# Mutations in a minibinder against a DUF4864 protein

The starting design was an 86-residue minibinder directed at a DUF4864 domain-containing protein from Rhodobacterales. All structures and outcomes here were computed, and none was measured.

Target: MTRFLSFLVVIFLLALPARADDAARQVISDQLDAFQQDDFDTAFTHASPMIQGIFGSSERFGQMVRNGYPMVWRPAEVEFLGERDEGDALMQDVLIRGADGVYHELEYEMIQGPGGWKINGVRVKRTGEGLA

Starting design: MKVTFDLGDEKIELELSEEDFMLVMRKLFDIIDPKDQKGIFNFNGPGEFYISSKDFSPESLKKVKKLVKAVAKNKGNLKEAFKELD

Predicted complex (target, then binder):
């Protein structure tokens, strides 16, 4: 019995549970997946209360993303880079190749609220061939 | 929060409450041509936002300049700032 339990503990330790930064990356992935399906209602749920307040509706939010962030609307490749814990927020760098083949390094500001992680902003840090 | 509006030929930096920033940005999206919504919403780090309008049509840029300058002039009294917009 004790040897069987010790074996299960070792297996459990090797399969560590997701950390808070892994949960934030999952929220980003879920929003990107929603954009690819034109599911702006779901994508909007991942936006922070401030972002939701600016746009007022998933339709207006979706229009902004399609017009202003085509690499987020239709990402061809996504790679999570480093992150920084800024106390109030988790800053997550993401490399996205757009459908036009252009690479963009984005910085997501992630905040944690009662409903989990939310996206409070996205900044384009760099665009171009020098990123690949 | 600090917000930088890049108007192309000048940059205007404002310090706004989160509520005031929401109202200013909602007004901005109401007055610009929808096709000018390309990449305008960014941030420079926690609590600091950068709004690029340099690639807007001349008509949208004129309206945004008027909005931003009115907000700066009225020091966060958005009711007075919005009254300056025709």

The binder's first helix laid Glu18, Phe21, Met22, Met25 and Phe29 across a greasy helical patch formed by target Met50, Ile54 and Phe55. Binder Arg26 hydrogen-bonded to the target's Gly53 backbone, and Asp30 formed a salt bridge with target Arg60. Lys38, in the second helix, touched target Gly68, and the following loop reached the target's strands through Phe43.

Each variant changed the binder and was compared with the working design, the best found up to that point.

## Proline 34 to glutamate

This second-helix mutation was predicted to be harmless but brought no gain. Proline had only grazed target Gln63 and Asn67, whereas glutamate packed against Gln63 and hydrogen-bonded to it. An exposed bond may add little, since water can satisfy the same groups.

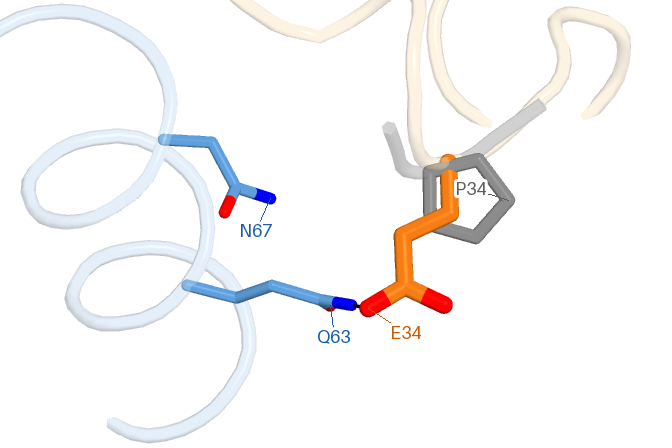
Proline 34 to glutamate near target Gln63 and Asn67, with the old side chain gray, the new orange and the target blue. In every panel, a dashed line is a polar contact in that particular model; the description keeps to bonds found in a majority of the models.

## Proline 34 to glutamine and phenylalanine 43 to valine

The pair was also predicted to be harmless, and the starting design stayed. Gln34 remained marginal. Val43 lost packing on target Met91, Val122 and Arg123 but kept Glu109, Gly121 and the backbone bond to Arg123, suggesting that the ring was dispensable.

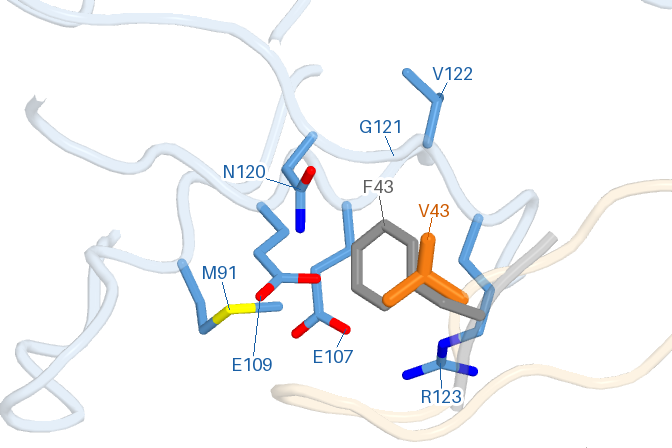
Phenylalanine 43 to valine beside target Met91, Glu109 and Gly121 to Arg123.

## Glutamate 18 to glutamine, arginine 26 to asparagine, glutamine 37 to tyrosine and alanine 81 to leucine

Together these were predicted to be very helpful, and the variant became the working design. Gln18 still lay on target Met50. Asn26 replaced arginine's bond to the target's Gly53 backbone with hydrogen bonds to Ile54 and Arg60. In the second helix, where glutamine had made only glancing contact, Tyr37 packed against target Arg60, Gln63 and Met64. Leu81 stayed off the interface. The ring plausibly buried more surface, but this variant could not apportion credit.

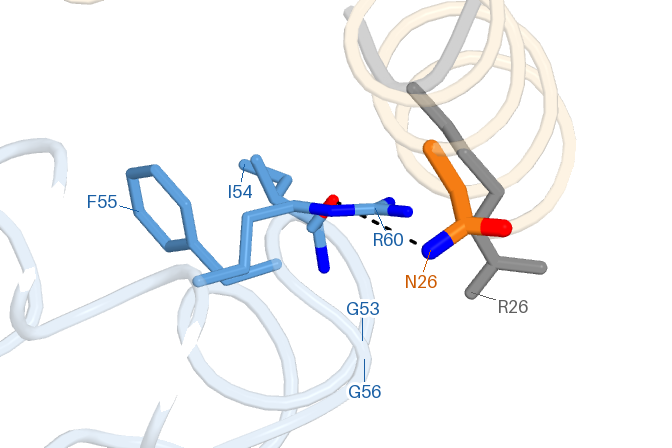
Arginine 26 to asparagine beside target Gly53, Ile54 and Arg60.

## Asparagine 26 to glutamine and phenylalanine 41 to tyrosine

The prediction for this pair was harmful. The longer Gln26 bonded to the target's Gly53 backbone instead of Ile54 and Arg60. In the loop, Tyr41 kept target Ile51 but traded Ile54 for packing on Tyr69, Gly121 and Val122. Either the extra length or a hydroxyl in greasy surroundings could have been responsible.

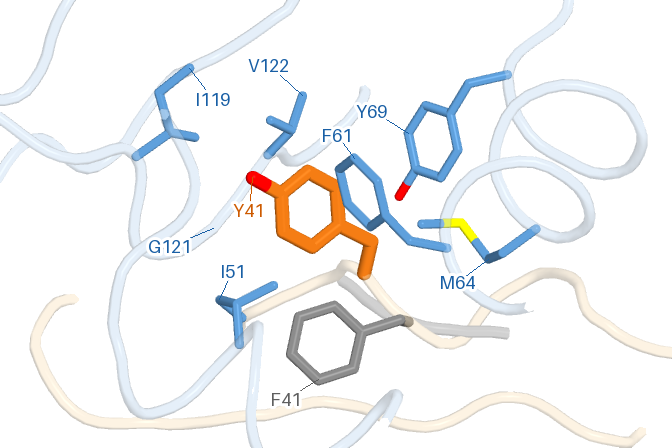
Phenylalanine 41 to tyrosine near target Ile51, Tyr69 and Val122, with the old binder laid onto the new pose.

## Aspartate 30 to threonine

Threonine was predicted to be harmless, though it was not adopted. A hydrogen bond replaced the salt bridge to target Arg60, and binder Asn26 lost its backbone bond to that residue. A neutral polar partner apparently sufficed.

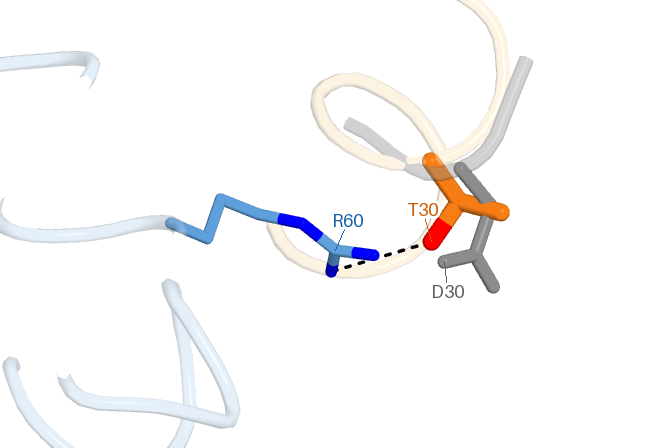
Aspartate 30 to threonine facing target Arg60.

## Phenylalanine 43 to proline and asparagine 44 to glutamine

These loop mutations were predicted to be helpful and were carried forward. Pro43 kept only target Val122 from phenylalanine's broad footprint, while binder Pro46 gained the vacated Met91 and Glu109. Gln44 brushed target Arg123, where asparagine had made no stable contact. Proline may have stiffened the loop, although its effect was not isolated.

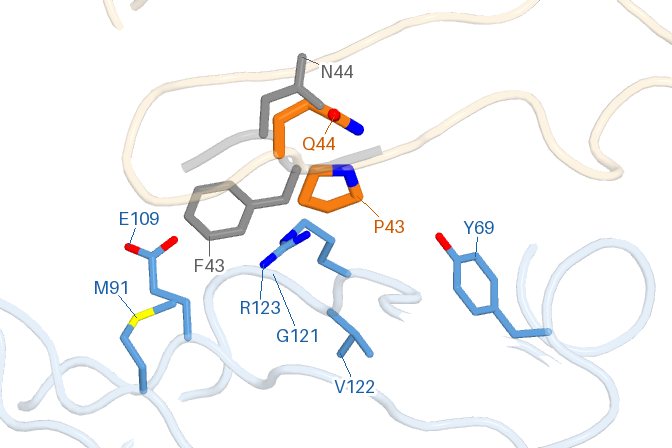
Phenylalanine 43 to proline and asparagine 44 to glutamine near target Glu109, Val122 and Arg123.

## Serine 60 to aspartate

This third-helix mutation was predicted to be helpful and joined the working design. Neither side chain engaged the target. Elsewhere, binder Phe41 shifted its packing from target Ile54 to Tyr69, and Lys38 left target Asn67. The contacts did not explain the gain, which may have arisen within the binder's fold.

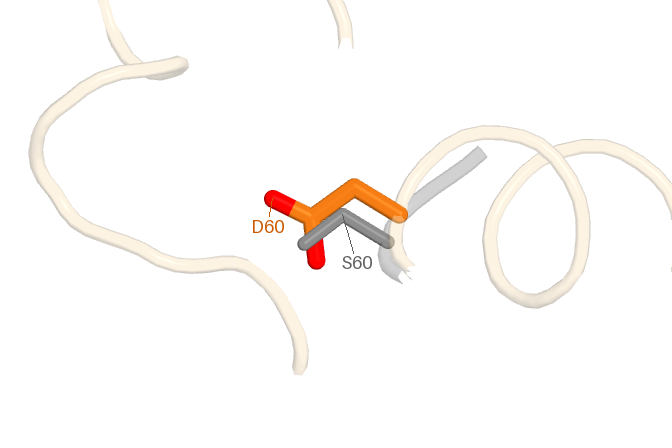
Serine 60 to aspartate, with no target residue close enough to draw.

## Methionine 25 to leucine, tyrosine 37 to phenylalanine, proline 46 to lysine and lysine 54 to serine

The combination was predicted to be severely harmful and yielded no reliable binding arrangement. Met25 had covered target Ile54, Tyr37 the helix around Gln63, and Pro46 the strands, while binder Lys54 lay outside the interface. With several regions disturbed at once, no single cause could be assigned.

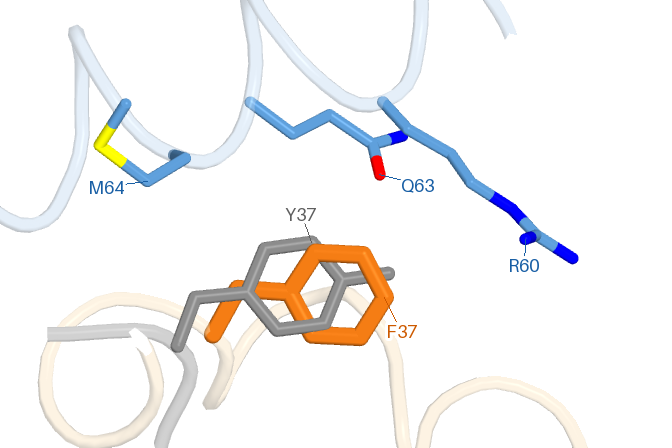
Tyrosine 37 to phenylalanine beside target Arg60, Gln63 and Met64.

## Aspartate 30 to leucine and proline 34 to serine

A strongly harmful effect was predicted. Leu30 could not form the salt bridge and scarcely reached target Arg60. Ser34 lost proline's packing on target Gln63 and its backbone bond to Asn67, and binder Phe41 slid from target Met64 and Tyr69 toward Ile54. Unlike threonine, leucine offered arginine no polar partner, which may have contributed.

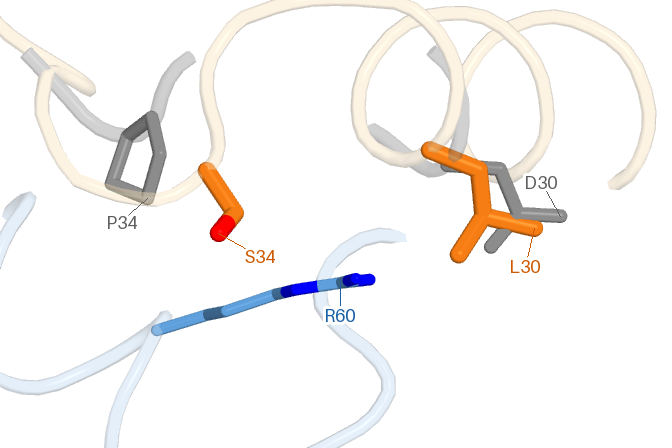
Aspartate 30 to leucine and proline 34 to serine with target Arg60, the old binder laid onto the new pose.

## Glutamine 18 to glutamate and glutamine 44 to phenylalanine

This variant was predicted to be very harmful. Glu18 still met target Met50, although binder Met1 no longer did. Phe44 gained a backbone bond to target Arg123, and Pro43 packed against that residue, so added contacts did not ensure a better design.

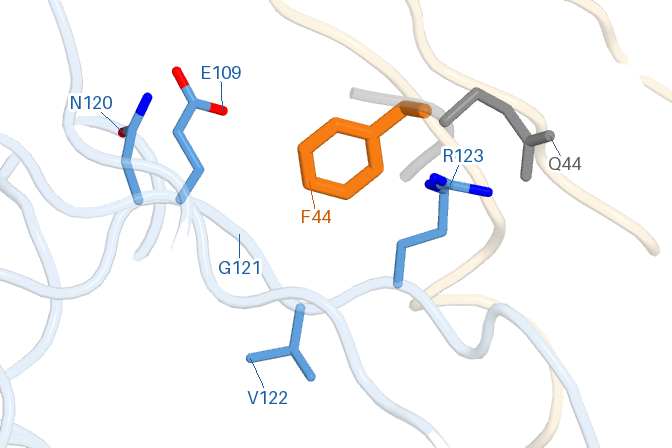
Glutamine 44 to phenylalanine near target Glu109 and Asn120 to Arg123.

## Tyrosine 37 to glutamine

Restoring the original glutamine was predicted to be harmful. Tyrosine's packing on target Arg60, Gln63 and Met64 vanished, and binder Pro34 and Lys38 lost their hold on target Gln63, Asn67 and Gly68. This isolated change suggested that tyrosine anchored the second helix.

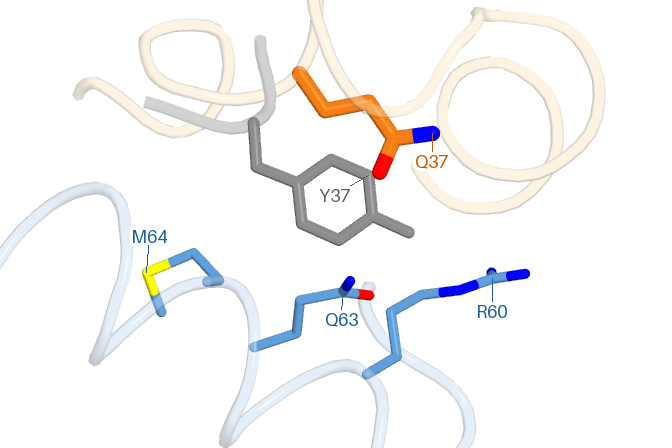
Tyrosine 37 to glutamine opposite target Arg60, Gln63 and Met64.

## Asparagine 26 to valine and phenylalanine 29 to methionine

These first-helix mutations were predicted to be highly harmful. Val26 touched target Ile54 but could not reproduce asparagine's hydrogen bonds to the Gly53 and Ile54 backbone. Met29 kept target Phe55 and Arg60 but lost Ile54, and binder Phe41 left target Met64 and Tyr69. Both polar pairing and aromatic packing may have mattered.

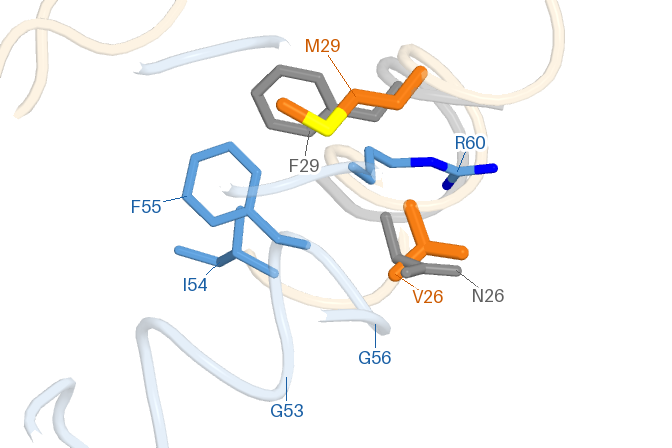
Asparagine 26 to valine and phenylalanine 29 to methionine against target Gly53 to Gly56 and Arg60.

## Asparagine 26 to methionine, phenylalanine 29 to proline, lysine 35 to arginine and phenylalanine 49 to tyrosine

Predicted to be severely harmful, this set left no trustworthy complex. It removed the Asn26 amide and Phe29 ring, and altered side chains near target Asn67 and Met50. A proline within the first helix could also have distorted it.

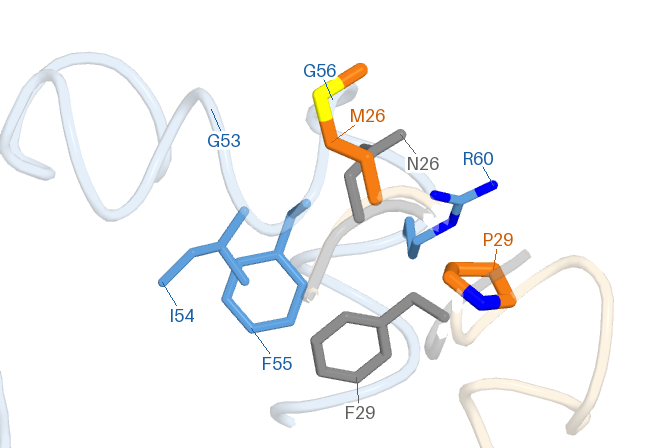
Asparagine 26 to methionine and phenylalanine 29 to proline near target Ile54, Phe55 and Arg60, with the variant laid onto the earlier pose.

## Glutamine 44 to phenylalanine

Alone, this mutation was predicted to be very harmful. Like glutamine, phenylalanine only skimmed target Arg123, and binder Phe41 lost its packing on target Tyr69. A greasy ring with little to bury against may have unsettled the loop. This mutation could therefore account for the earlier loss alongside Glu18.

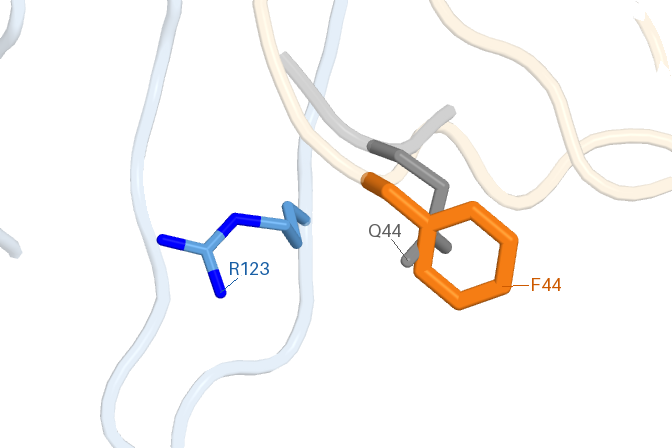
Glutamine 44 to phenylalanine beside target Arg123.

## Methionine 25 to valine, asparagine 26 to serine, lysine 38 to glutamate and proline 43 to leucine

The group was predicted to be strongly harmful. Val25 and Glu38 kept target Ile54 and Gly68, respectively. Ser26 exchanged the bonds to target Gly53 and Ile54 for a backbone bond to Arg60, and Leu43 moved from target Val122 to Glu109 and Gly121. Binder Gln18, Pro34 and Phe41 also lost contacts, suggesting widespread loosening.

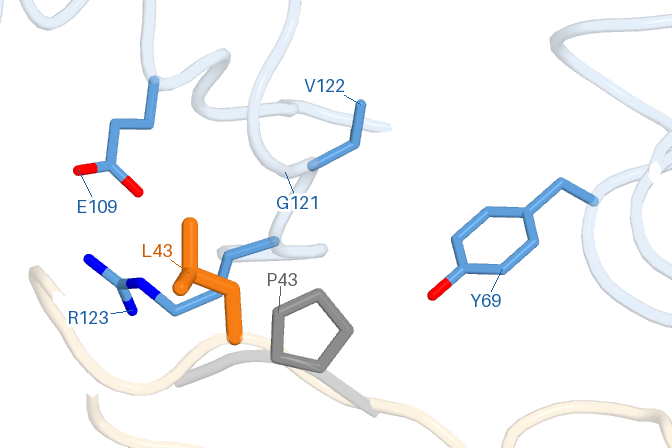
Proline 43 to leucine near target Glu109, Gly121 and Val122.

## Glutamine 18 to phenylalanine

The aromatic replacement was predicted to be harmful. Both side chains rested on target Met50, but binder Met1 lost that contact while Met22 gained target Ile54. The ring may have crowded the edge of the patch.

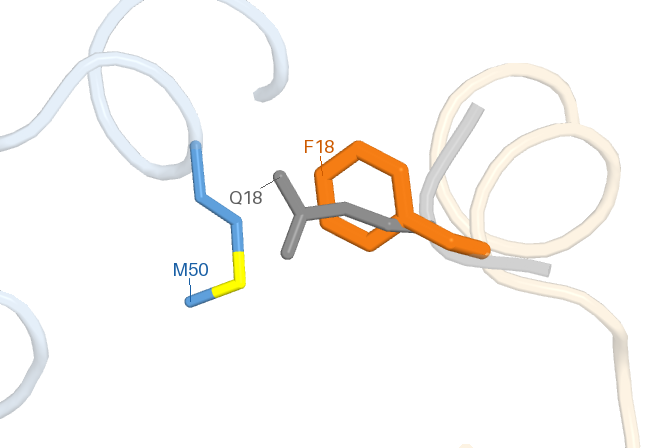
Glutamine 18 to phenylalanine at target Met50.

## Proline 34 to lysine

Lysine was predicted to be harmful here. It kept the packing on target Gln63 but lost the backbone bond to Asn67. That bond may have mattered in this design, since the glutamate and glutamine tolerated earlier had replaced a proline that lacked it.

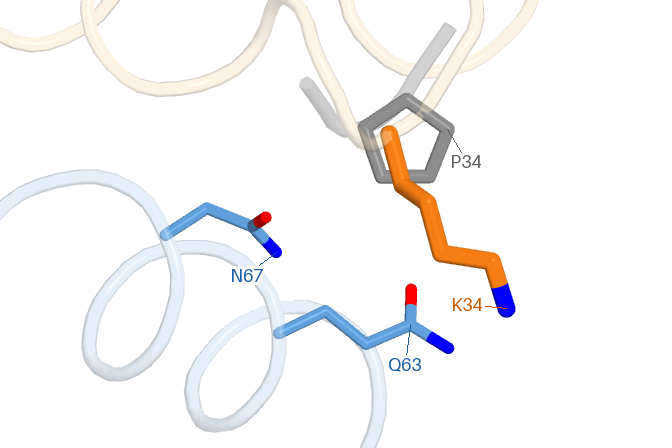
Proline 34 to lysine near target Gln63 and Asn67.

## Asparagine 26 to leucine and tyrosine 37 to lysine

This pair was predicted to be severely harmful, with no dependable placement of the binder. Leucine could not hydrogen-bond through its side chain to the target backbone, and lysine replaced a packing ring with a positive charge near target Arg60. Either could have contributed.

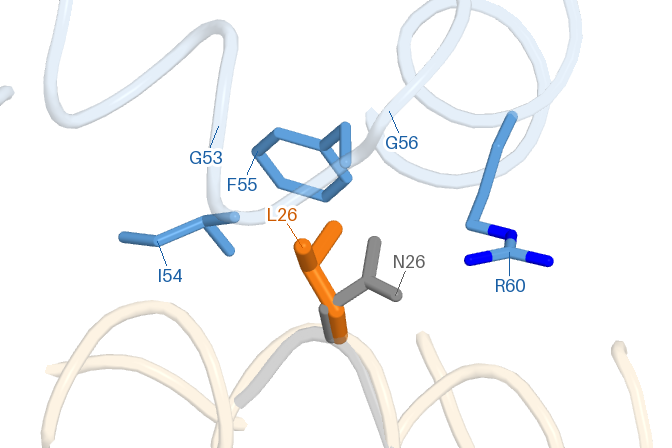
Asparagine 26 to leucine near target Gly53 and Ile54, with the variant laid onto the earlier pose.

## Phenylalanine 21 to tryptophan and tyrosine 37 to glutamine

Together these were predicted to be very harmful. Trp21 kept target Ile54 but lost Met50, Gln37 again disengaged along with Pro34, and Asn26 lost its bond to target Gly53. The loss exceeded that from Gln37 alone, suggesting that tryptophan fitted the patch poorly.

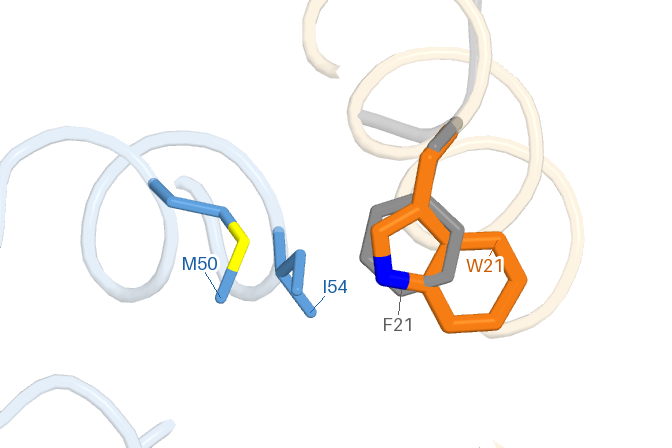
Phenylalanine 21 to tryptophan against target Met50 and Ile54.

## The final design and what the target favors

The best design was the one completed by serine 60 to aspartate. It also carried Gln18, Asn26, Tyr37, Pro43, Gln44 and Leu81, had a confidently modelled interface, and was predicted to be far better than the start.

Final design: MKVTFDLGDEKIELELSQEDFMLVMNKLFDIIDPKDYKGIFNPQGPGEFYISSKDFSPEDLKKVKKLVKAVAKNKGNLKELFKELD

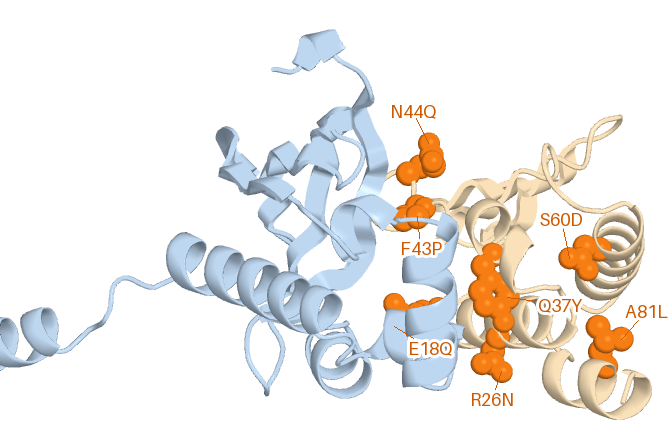
The final complex, with the target pale blue, the binder pale orange and side chains differing from the start as orange spheres.

The predictions favored hydrophobic cover for target Met50, Ile54 and Phe55, supplied by binder Phe21, Met22, Met25, Phe29 and Phe49, with Phe41 reaching target Ile51, Met64 and Tyr69. They favored tyrosine at binder position 37, against target Arg60, Gln63 and Met64, and a short polar side chain at 30, facing Arg60. Asn26 suited the target's Gly53 and Ile54 backbone, though it was never changed alone. Pro43 and Pro46 provided compact packing on the target's strands.

The clearest things to avoid were phenylalanine at binder positions 18 and 44, lysine at 34 and glutamine at 37. Variants with greasy side chains at 26 or 30 also fared badly, but always carried other mutations.